Some protein surfaces offer a binder one greasy patch and little else. This one is harder: oily side chains sit next to a cluster of positive charges, with exposed backbone and small polar groups along the edge. A binder has to fill the oily part, answer the charge, and still satisfy the polar rim.

The target is the ABM domain-containing protein, and the binder is a small protein of three helices. The structures and binding effects described here are all computed predictions; none has been measured.

Target sequence: MTYVSISALAFPRGIEAEIEKRFAERKKAVDAAPGFESFELLRPVEGEDRYLVVTRWDSQANYEKWDATRNPDAHTEDSKRGMSVEVSGFELVQHDE
Starting binder sequence: SLRVAREILRDAEELAREALEIAEKSPRALNQADILFEVIMDRYFEMLREEDRRITSPEERREVRRIARRVKRVARRTLRRLRREIRRNQ

A model of the two together, with the target as the first chain:
């Protein structure tokens, strides 16, 4: 089943263009991973203030091989002052064209 | 001002800790933490250059430049650790 990983990125305002440029330069490294299907970077417009990195994989197992998943304790104290990355995982249960 | 430069140093040290915490707790976020840290640090360097241009006292300018060197060491050390972790997880 298609697995979807979403990373929500928080960082100071004013560097959006450089962030987008650096992600475009690095996209190809993940493209070589077994089971990788797609990469998307979403710029927030409304409702969500964070950038989202969306990756799709042919299985959760292949995603976990690529990123040796360590699931830390939920809500460990982290600073939201400079930067943060929150990662969530999903199964794709419906895709309409 | 020298106060702004000192604040940037504190912020840079805190950002390094935040980046390494992200990498330690979620190896799958390593590449993202590396990119965010690098871009934010580049902005801090730009701000320090602005403060260097504003300061007219030679003593204060020398201190701002010392702070900038410390910030550069923080960035270099942190990026080396992040990139080592990225290579290990590939």
């Amino acid at each position: 089943m298609t697995y979807v990983s979403i990373s929500a990125l928080a960082f100071p305002r004013g560097i959006e263009a450089e962030i987008e440029k650096r992600f475009a330069e690095r996209k190809k490294a993940v493209d070589a991973a077994p089971g990788f299907e797609s990469f998307e970077l979403l710029r927030p417009v409304e409702g969500e203030d964070r950038y989202l990195v969306v990756t799709r994989w042919d299985s959760q197992a292949n995603y976990e091989k690529w990123d040796a998943t360590r699931n830390p304790d939920a809500h460990t104290e982290d600073s939201k002052r400079g930067m943060s990355v929150e990662v969530s995982g999903f199964e794709l249960v419906q895709h309409d064209e | 001002s020298l106060r702004v430069a000192r604040e940037i140093l504190r912020d840079a040290e805190e950002l390094a800790r935040e980046a390494l915490e992200i990498a330690e707790k979620s190896p799958r976020a390593l590449n993202q933490a590396d990119i965010l840290f690098e871009v934010i640090m580049d902005r801090y360097f730009e701000m320090l250059r602005e403060e260097d241009r504003r300061i007219t006292s030679p003593e204060e300018r020398r201190e701002v430049r010392r702070i900038a060197r410390r910030v550069k060491r923080v960035a270099r050390r942190t990026l080396r650790r992040l990139r080592r972790e990225i290579r290990r997880n590939q």

On the target, L9, F11, F23, M83 and V85 supply much of the oily surface. R22, R26 and R70 bring positive charge, and S5, S7, Y63, W66 and D67 lie toward the polar side. The binder covers this site mainly with helices 1 and 2. Every substitution below is in the binder. A mutant that scores above the current lead replaces it; otherwise its substitutions are dropped. The starting design is the first lead.

What happens with E to D at position 18 and K to R at position 25, both in helix 1, plus E to F at position 38 in helix 2?

Result: The mutant ranks far worse than the current lead. E18 hydrogen-bonds to the target's S79 and to the backbone of G82 and M83; D18 turns to a salt bridge with R81 instead. K25 loses its hydrogen bond to T76, and R25 makes only slight contacts. F38 rests on R22 but gives up the salt bridges E38 makes with R22 and R26. Losing that negative charge probably hurts, though the three effects cannot be separated.

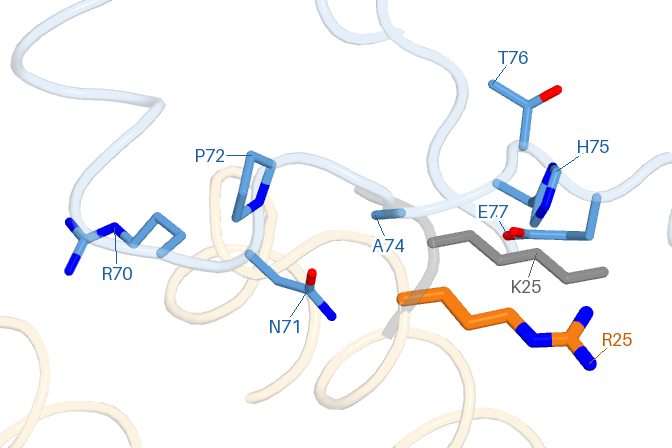
Close-up of K to R at position 25, with the old side chain gray, the new one orange and target residues including R70, N71, A74 and T76 blue. Dashes in these pictures mark polar contacts in a single prediction; the description keeps to bonds found in a majority of the models.

Can helix 1 take E to R at position 18 while helix 2 takes D to S at position 34?

Result: Predicted affinity is lower. R18 loses E18's hydrogen bonds to S79 and to the backbone of G82 and M83, keeping only a light touch on M83. S34 cannot form the salt bridge that D34 makes with the target's R26, because serine carries no charge. Nearby, A19 also loses its packing on M83.

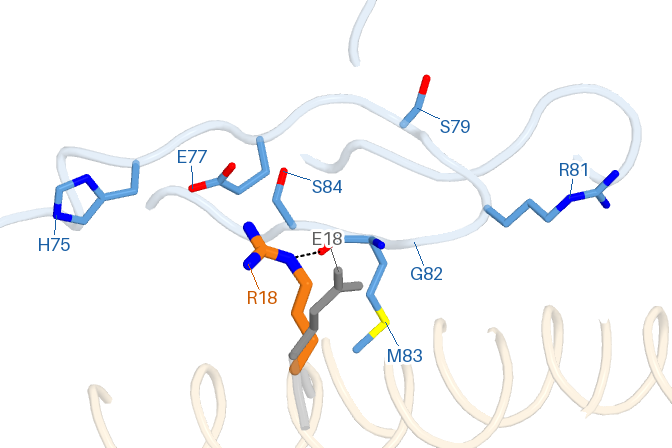
Close-up of E to R at position 18, near target residues S79, R81, G82 and M83.

How does the interface respond to L to F at position 15 and I to N at position 22, both in helix 1, and D to K at position 34 in helix 2?

Result: The mutant scores below the current lead. F15 still packs on M83 and adds P12, but leaves G82. N22 hydrogen-bonds to the backbone of M83 and V85, where I22 packs on M83, S84 and V85. K34 replaces a salt bridge to R26 with a positive charge facing another, a likely penalty. New contacts elsewhere, including a salt bridge from the binder's E85 to R70, do not make up the difference.

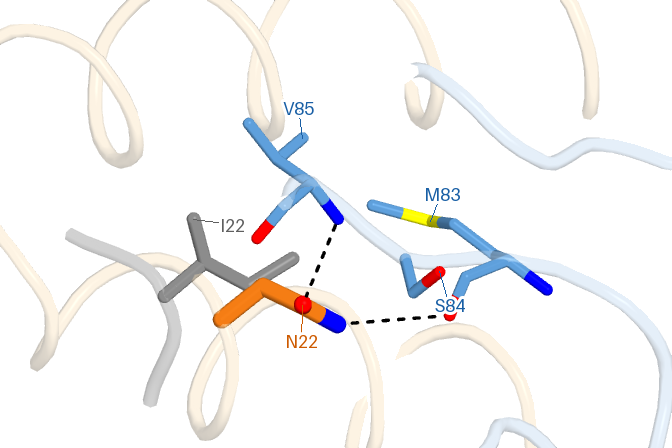
Close-up of I to N at position 22, with target residues M83, S84 and V85.

Does the complex tolerate E to R at position 14 in helix 1, with D to I at position 34 and F to V at position 37 in helix 2?

Result: The combination is computed to be unfavorable. Position 14 has no steady target contact before or after. V37 still packs on the target's M83, as F37 does. I34, however, contacts nothing steadily, so the salt bridge from D34 to R26 is gone; an uncharged side chain cannot replace it. That is the clearest loss, but not a proven cause.

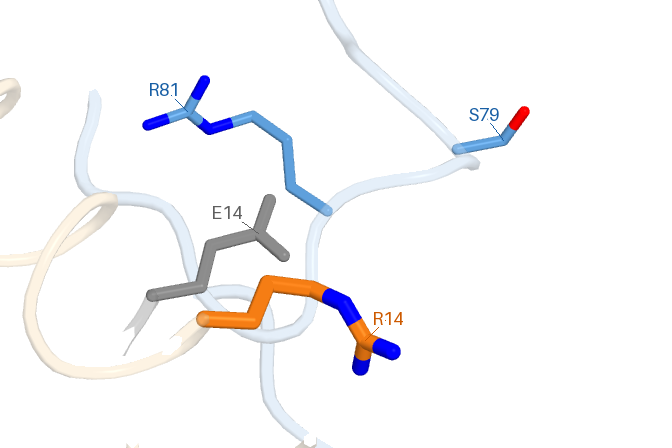
Close-up of E to R at position 14, with target residues S79 and R81.

What do two conservative substitutions in helix 1 do, I to M at position 22 and E to D at position 24?

Result: The mutant ranks worse. M22 keeps all the packing of I22 on the target's M83, S84 and V85. E24 only grazes R70, and D24 loses even that. In helix 2, I35 stops packing on R22. These small shifts do not really explain the drop.

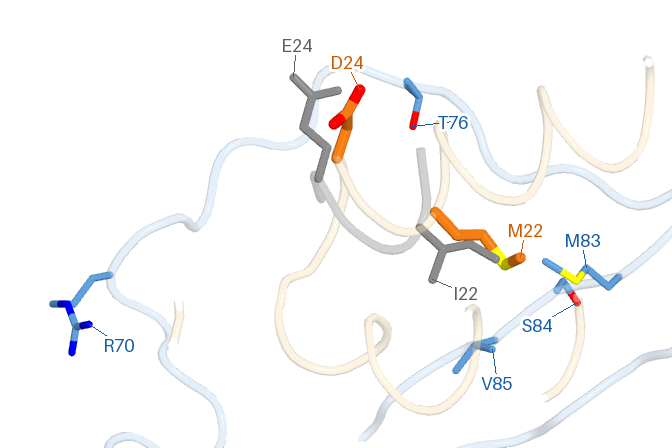
Close-up of I to M at position 22 and E to D at position 24, with target residues R70, T76, M83, S84 and V85.

What if two acids become hydrophobic, E to L at position 14 in helix 1 and E to W at position 38 in helix 2?

Result: The mutant scores far below the current lead, and its predicted placement is too uncertain for its new contacts to be read. E14 has no steady contact to lose. E38 holds salt bridges to the target's R22 and R26, and tryptophan has no charge with which to keep them. That loss is a plausible contributor.

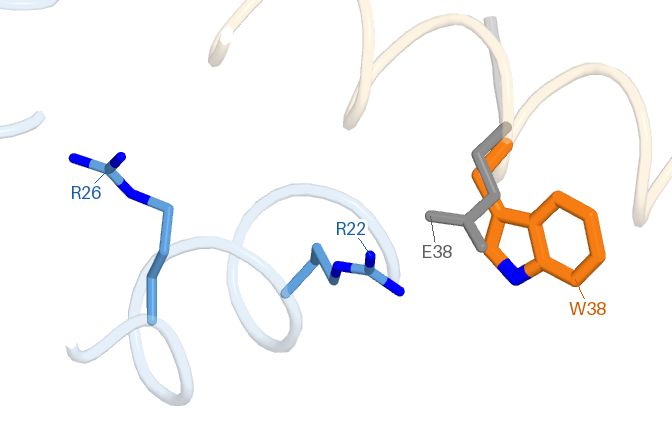
Close-up of E to W at position 38, with target residues R22 and R26.

Can the binder accept A to F at position 19 in helix 1, together with P to F at position 27 and I to D at position 35 in helix 2?

Result: This mutant ranks far worse, and the model cannot place it reliably. In the current lead, A19 packs on the target's M83, P27 on R70, and I35 on R22, F23 and R26. Phenylalanine is much larger than alanine, so crowding at position 19 is one possible reason; the data do not single out any of the three.

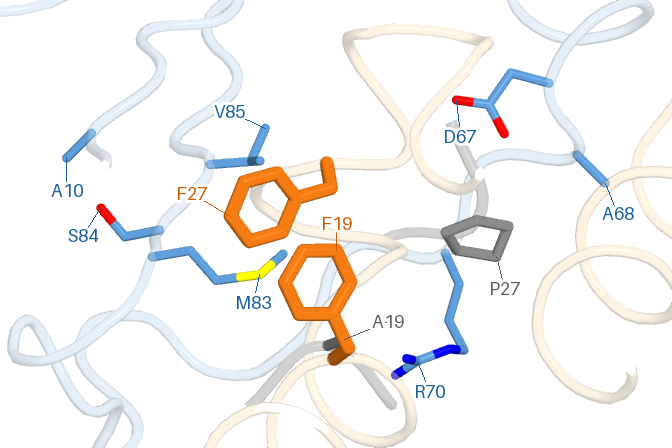
Close-up of P to F at position 27 and A to F at position 19, laid onto the earlier design's pose, with target residues including D67, R70, M83 and V85.

How do three substitutions along helix 2 fare: Q to N at position 32, L to D at position 36 and V to L at position 39?

Result: Together they are predicted to strongly destabilize the complex, and no dependable pose emerges. L36 fills a greasy pocket formed by the target's L9, F11, I19 and M83. A charged aspartate is a poor match for those oily neighbors, which probably matters. Q32's hydrogen bond to S7 and V39's packing around I15 and I19 are also put at risk.

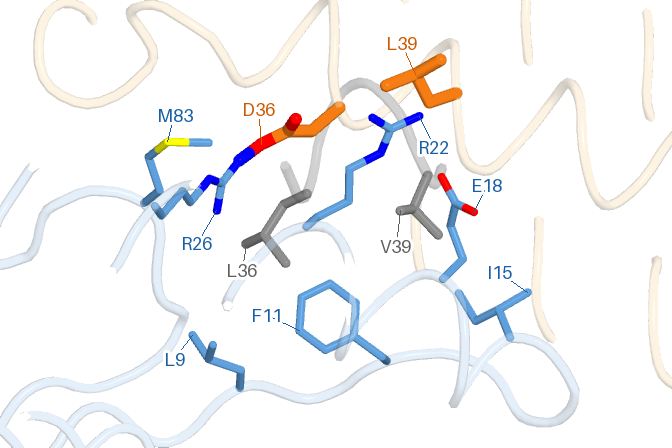
Close-up of L to D at position 36 and V to L at position 39, with target residues including L9, F11, I15 and M83.

Do E to K at position 21 in helix 1 and S to T at position 26, in the loop between helices 1 and 2, change much?

Result: They do: the mutant ranks far worse, with no trustworthy placement. Yet E21 has only slight contact with the target's E77, and S26 only grazes R70 and V87. Nothing in these contacts accounts for so large a fall.

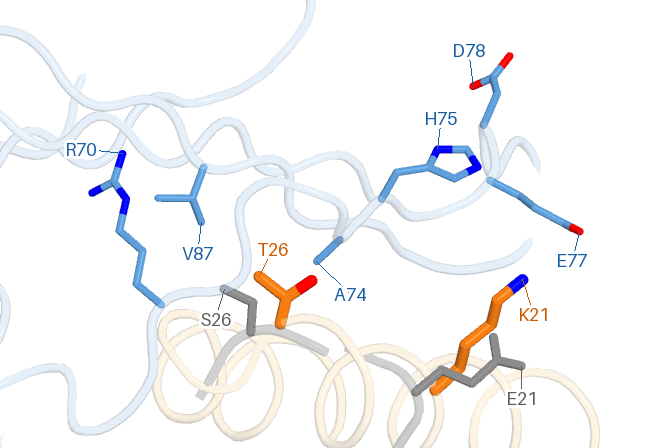
Close-up of S to T at position 26 and E to K at position 21, with target residues including R70, E77 and V87.

What follows from E to N at position 14 and E to W at position 24, both in helix 1, with I to E at position 35 in helix 2?

Result: Predicted affinity is far lower, and the pose cannot be trusted. Position 14 starts without a steady contact, and E24 only brushes the target's R70. I35 does more, packing on R22, F23 and R26. A glutamate there could meet the arginines but suits F23 poorly, so lost oily packing may contribute.

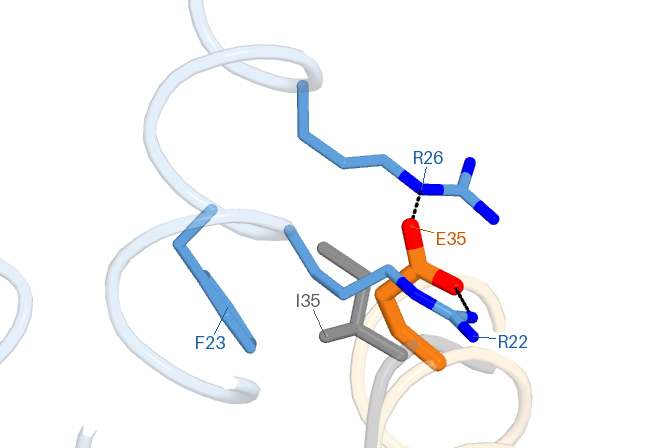
Close-up of I to E at position 35, with target residues R22, F23 and R26.

How does the design handle K to Y at position 25 in helix 1, L to E at position 36 in helix 2 and R to Y at position 83 in helix 3?

Result: The mutant scores far below the current lead, again without a reliable pose. K25 gives up a side chain that hydrogen-bonds to the target's T76. R83, which sits near the like-charged R26, is removed, but any relief there does not rescue the design. Glutamate at position 36 puts charge among L9, F11, I19 and M83, a likely problem.

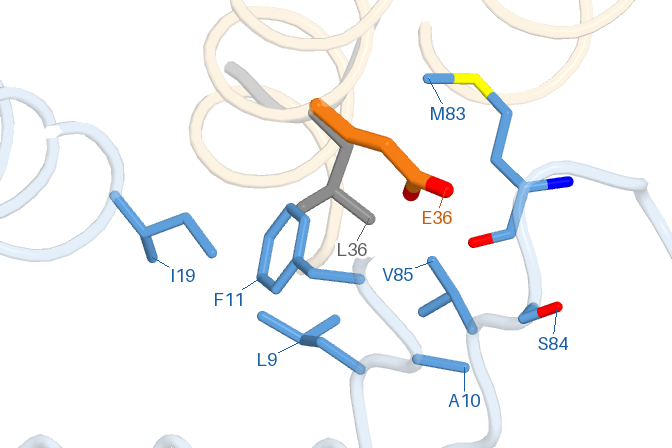
Close-up of L to E at position 36, with target residues including L9, F11, I19 and M83.

What does a single substitution do at the start of helix 2, P to R at position 27?

Result: The mutant ranks better than the current lead and replaces it, so R27 is carried forward. P27 simply packs on the target's R70. R27 packs on W66 instead, its side chain hydrogen-bonds to the W66 backbone, and its own backbone hydrogen-bonds to D67. R28 loses its packing on Y63, a cost the gains appear to outweigh. With nothing else altered, the credit belongs to this substitution; the likely reason is that a long, polar side chain can reach groups proline cannot.

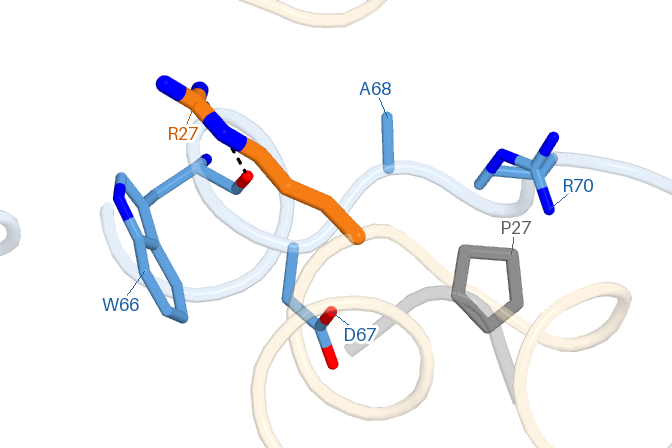
Close-up of P to R at position 27, with target residues W66, D67, A68 and R70.

With R27 in place, what do A to D at position 23 in helix 1 and N to M at position 31 in helix 2 add?

Result: The pair is computed to be unfavorable. M31 packs on the target's W66, which N31 hardly reaches, and R27 gains contact with D67. Against that, the backbone hydrogen bond from A23 to R70 disappears, and D23 only skims N71. That loss may outweigh the new packing, but the contacts do not settle it.

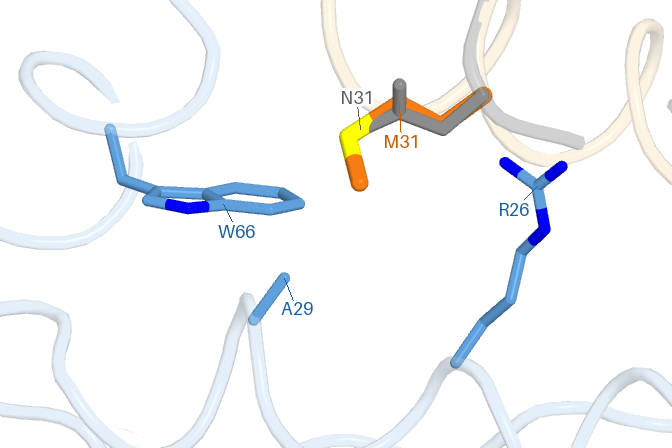
Close-up of N to M at position 31, with target residues R26, A29 and W66.

Can the charge pattern shift through E to K at position 14 and E to D at position 24 in helix 1, plus N to D at position 31 in helix 2?

Result: The mutant ranks worse. In the current lead, E14 forms a salt bridge with the target's R81; K14 has the same charge as R81 and makes only faint contacts with D78 and S79. D24 actually gains a salt bridge to R70, while D31 makes only slight contacts. R27 also loses its hydrogen bond to the W66 backbone. The reversed charge at position 14 is one plausible cost.

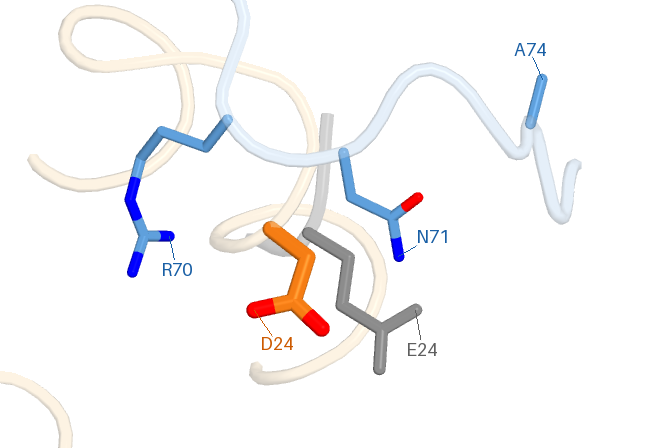
Close-up of E to D at position 24, with target residues R70, N71 and A74.

What about N to Q at position 31 in helix 2, paired with E to A at position 85 in helix 3?

Result: Predicted affinity is higher, so Q31 and A85 join R27 in the current lead. Q31 packs on the target's W66, which N31 barely meets; its extra length probably helps. R27 now packs on D67 as well, and the two pair through their backbones. A85 gives up a salt bridge to R70, evidently without spoiling the result. Since the two substitutions arrive together, neither can claim the gain.

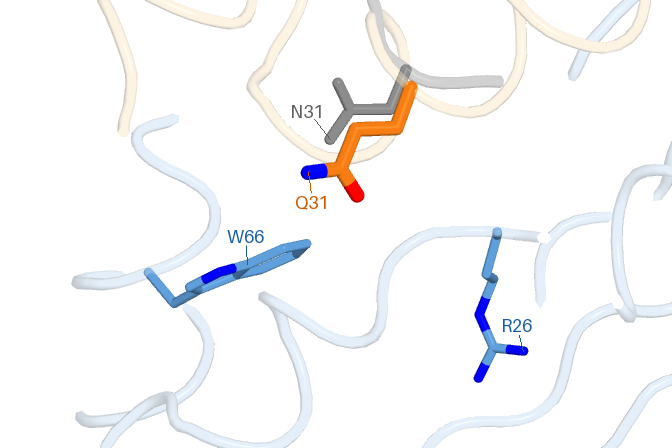
Close-up of N to Q at position 31, with target residues R26 and W66.

What happens when helix 2 takes R to E at position 28, Q to Y at position 32 and Y to F at position 44?

Result: The mutant scores above the current lead, and E28, Y32 and F44 are all carried forward. R28 makes a salt bridge with the target's D67 and hydrogen-bonds to S7 and Y63. E28 loses the salt bridge but hydrogen-bonds to S5, S7 and Y63. Y32 trades Q32's hydrogen bond to S7 for wider packing over S7, L9, F23, F39, V53 and V85, where a large aromatic ring plausibly suits the oily surface. Position 44 has no steady contact either way. The shares of the three remain unknown.

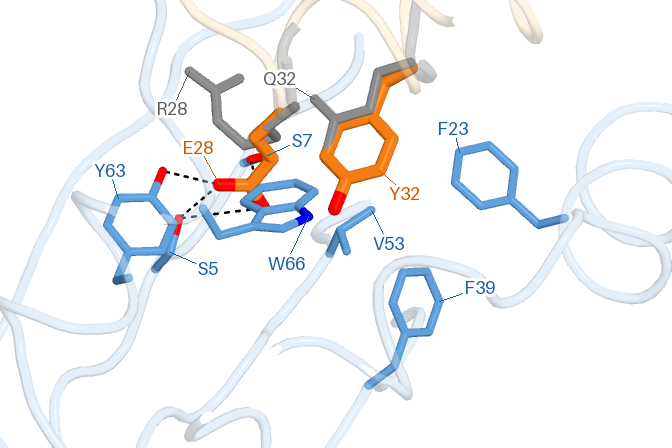
Close-up of R to E at position 28 and Q to Y at position 32, with target residues including S5, S7, F23, F39 and Y63.

How does this lead respond to S to H at position 26 in the loop, with L to V at position 36 and R to H at position 43 in helix 2?

Result: The mutant ranks worse. H26 keeps the hydrogen bond of S26 to the target's D67 and adds packing on V87. V36 still packs on F11 and M83 and picks up I19, while H43 stays on I15. The visible loss is K25's hydrogen bond to the V85 backbone. It may contribute, but most contacts look intact or improved, so the drop is only partly explained.

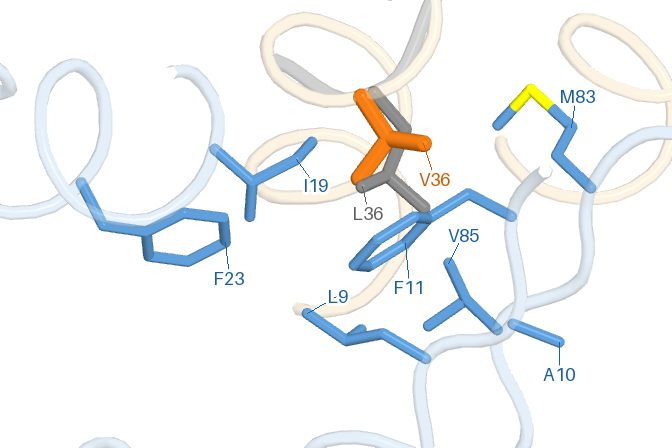
Close-up of L to V at position 36, with target residues including L9, F11, I19 and M83.

Does S to H at position 26 fare differently beside L to S at position 15 in helix 1?

Result: This pair, too, is predicted to destabilize the complex. L15 packs on the target's G82 and M83, whereas S15 barely meets M83; a small polar side chain offers little oily surface, a likely weakness. H26 packs on D67 and V87 but loses the hydrogen bond S26 makes to D67. K25's bond to the V85 backbone and Q31's packing on W66 also vanish.

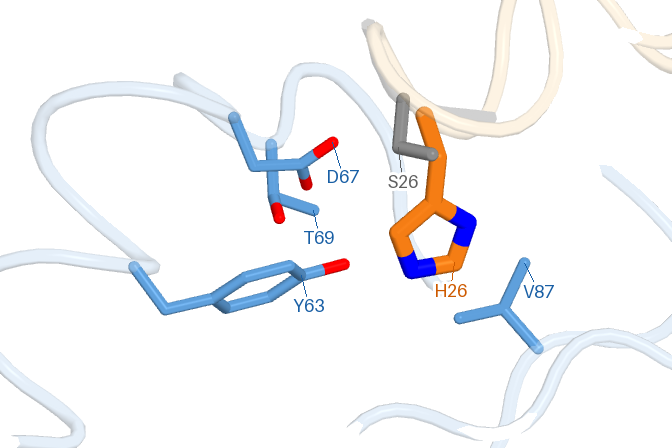
Close-up of S to H at position 26, with target residues Y63, D67, T69 and V87.

And if V to E at position 4 in helix 1 accompanies L to S at position 15 and S to H at position 26?

Result: The mutant scores below the current lead. Position 4 has no steady target contact before or after. S15 again gives up L15's packing, only grazing the target's R81 and M83, which fits the same inference about lost oily surface. H26 keeps its hydrogen bond to D67 and gains V87, but K25 loses its bond to the V85 backbone.

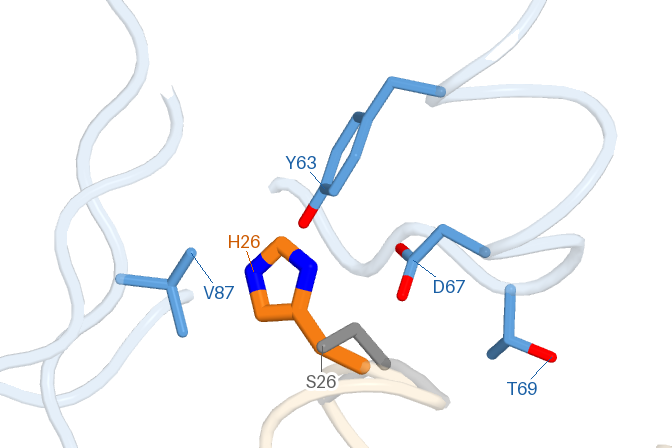
Close-up of S to H at position 26 in the mutant that also carries E4 and S15, with target residues Y63, D67, T69 and V87.

The overall best is therefore the lead carrying R27, E28, Q31, Y32, F44 and A85. It ranks far better than the starting design, and its interface is predicted with confidence.

Final binder sequence: SLRVAREILRDAEELAREALEIAEKSREALQYADILFEVIMDRFFEMLREEDRRITSPEERREVRRIARRVKRVARRTLRRLRRAIRRNQ

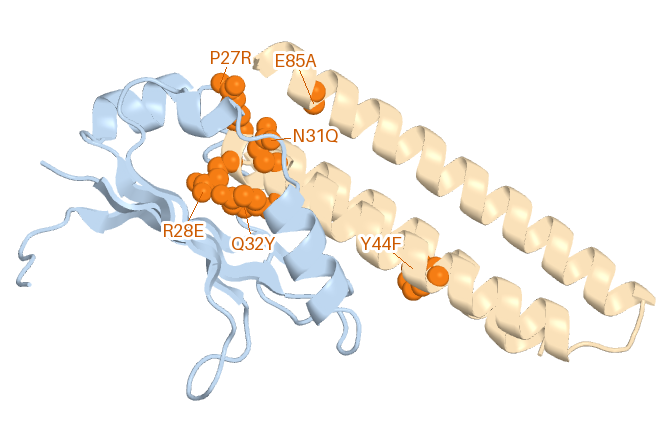
The whole final complex, target pale blue and binder pale orange, with the side chains that differ from the start shown as orange spheres.

What does this target want from a binder? The predictions favor an oily core with polar and charged groups around it. At positions 15, 22, 35, 36 and 39, they favor keeping hydrophobic side chains, which meet target residues such as F11, F23, I19, M83 and V85. Acids at 35 or 36 appear only in mutants that rank far worse, and serine at 15 only in mutants that rank worse, though always alongside other substitutions. Position 32 seems to suit a broad aromatic, tyrosine, over L9, F23 and V85.

Near the target's W66 and D67, arginine at position 27 has the firmest support, because it was tested alone. Glutamine at 31 and glutamate at 28 belong to successful combinations, so their separate worth is uncertain. Packing on W66 is not enough by itself: methionine at 31 achieves it in a mutant that ranks worse.

Around the charged rim, the predictions favor glutamate at 38, facing R22, and glutamate at 18, bonding to the M83 backbone. Lysine at 25 and serine at 26 also look worth keeping, since every mutant that changes them falls behind, always with other changes present. Aspartate at 34 follows the same pattern, but it has no steady contact in the final design, so its role is less clear.

What to avoid, on this evidence, is charge buried in the oily core, neutral or positive side chains where an acid faces the target's arginines, and the assumption that one more contact means a better predicted binder.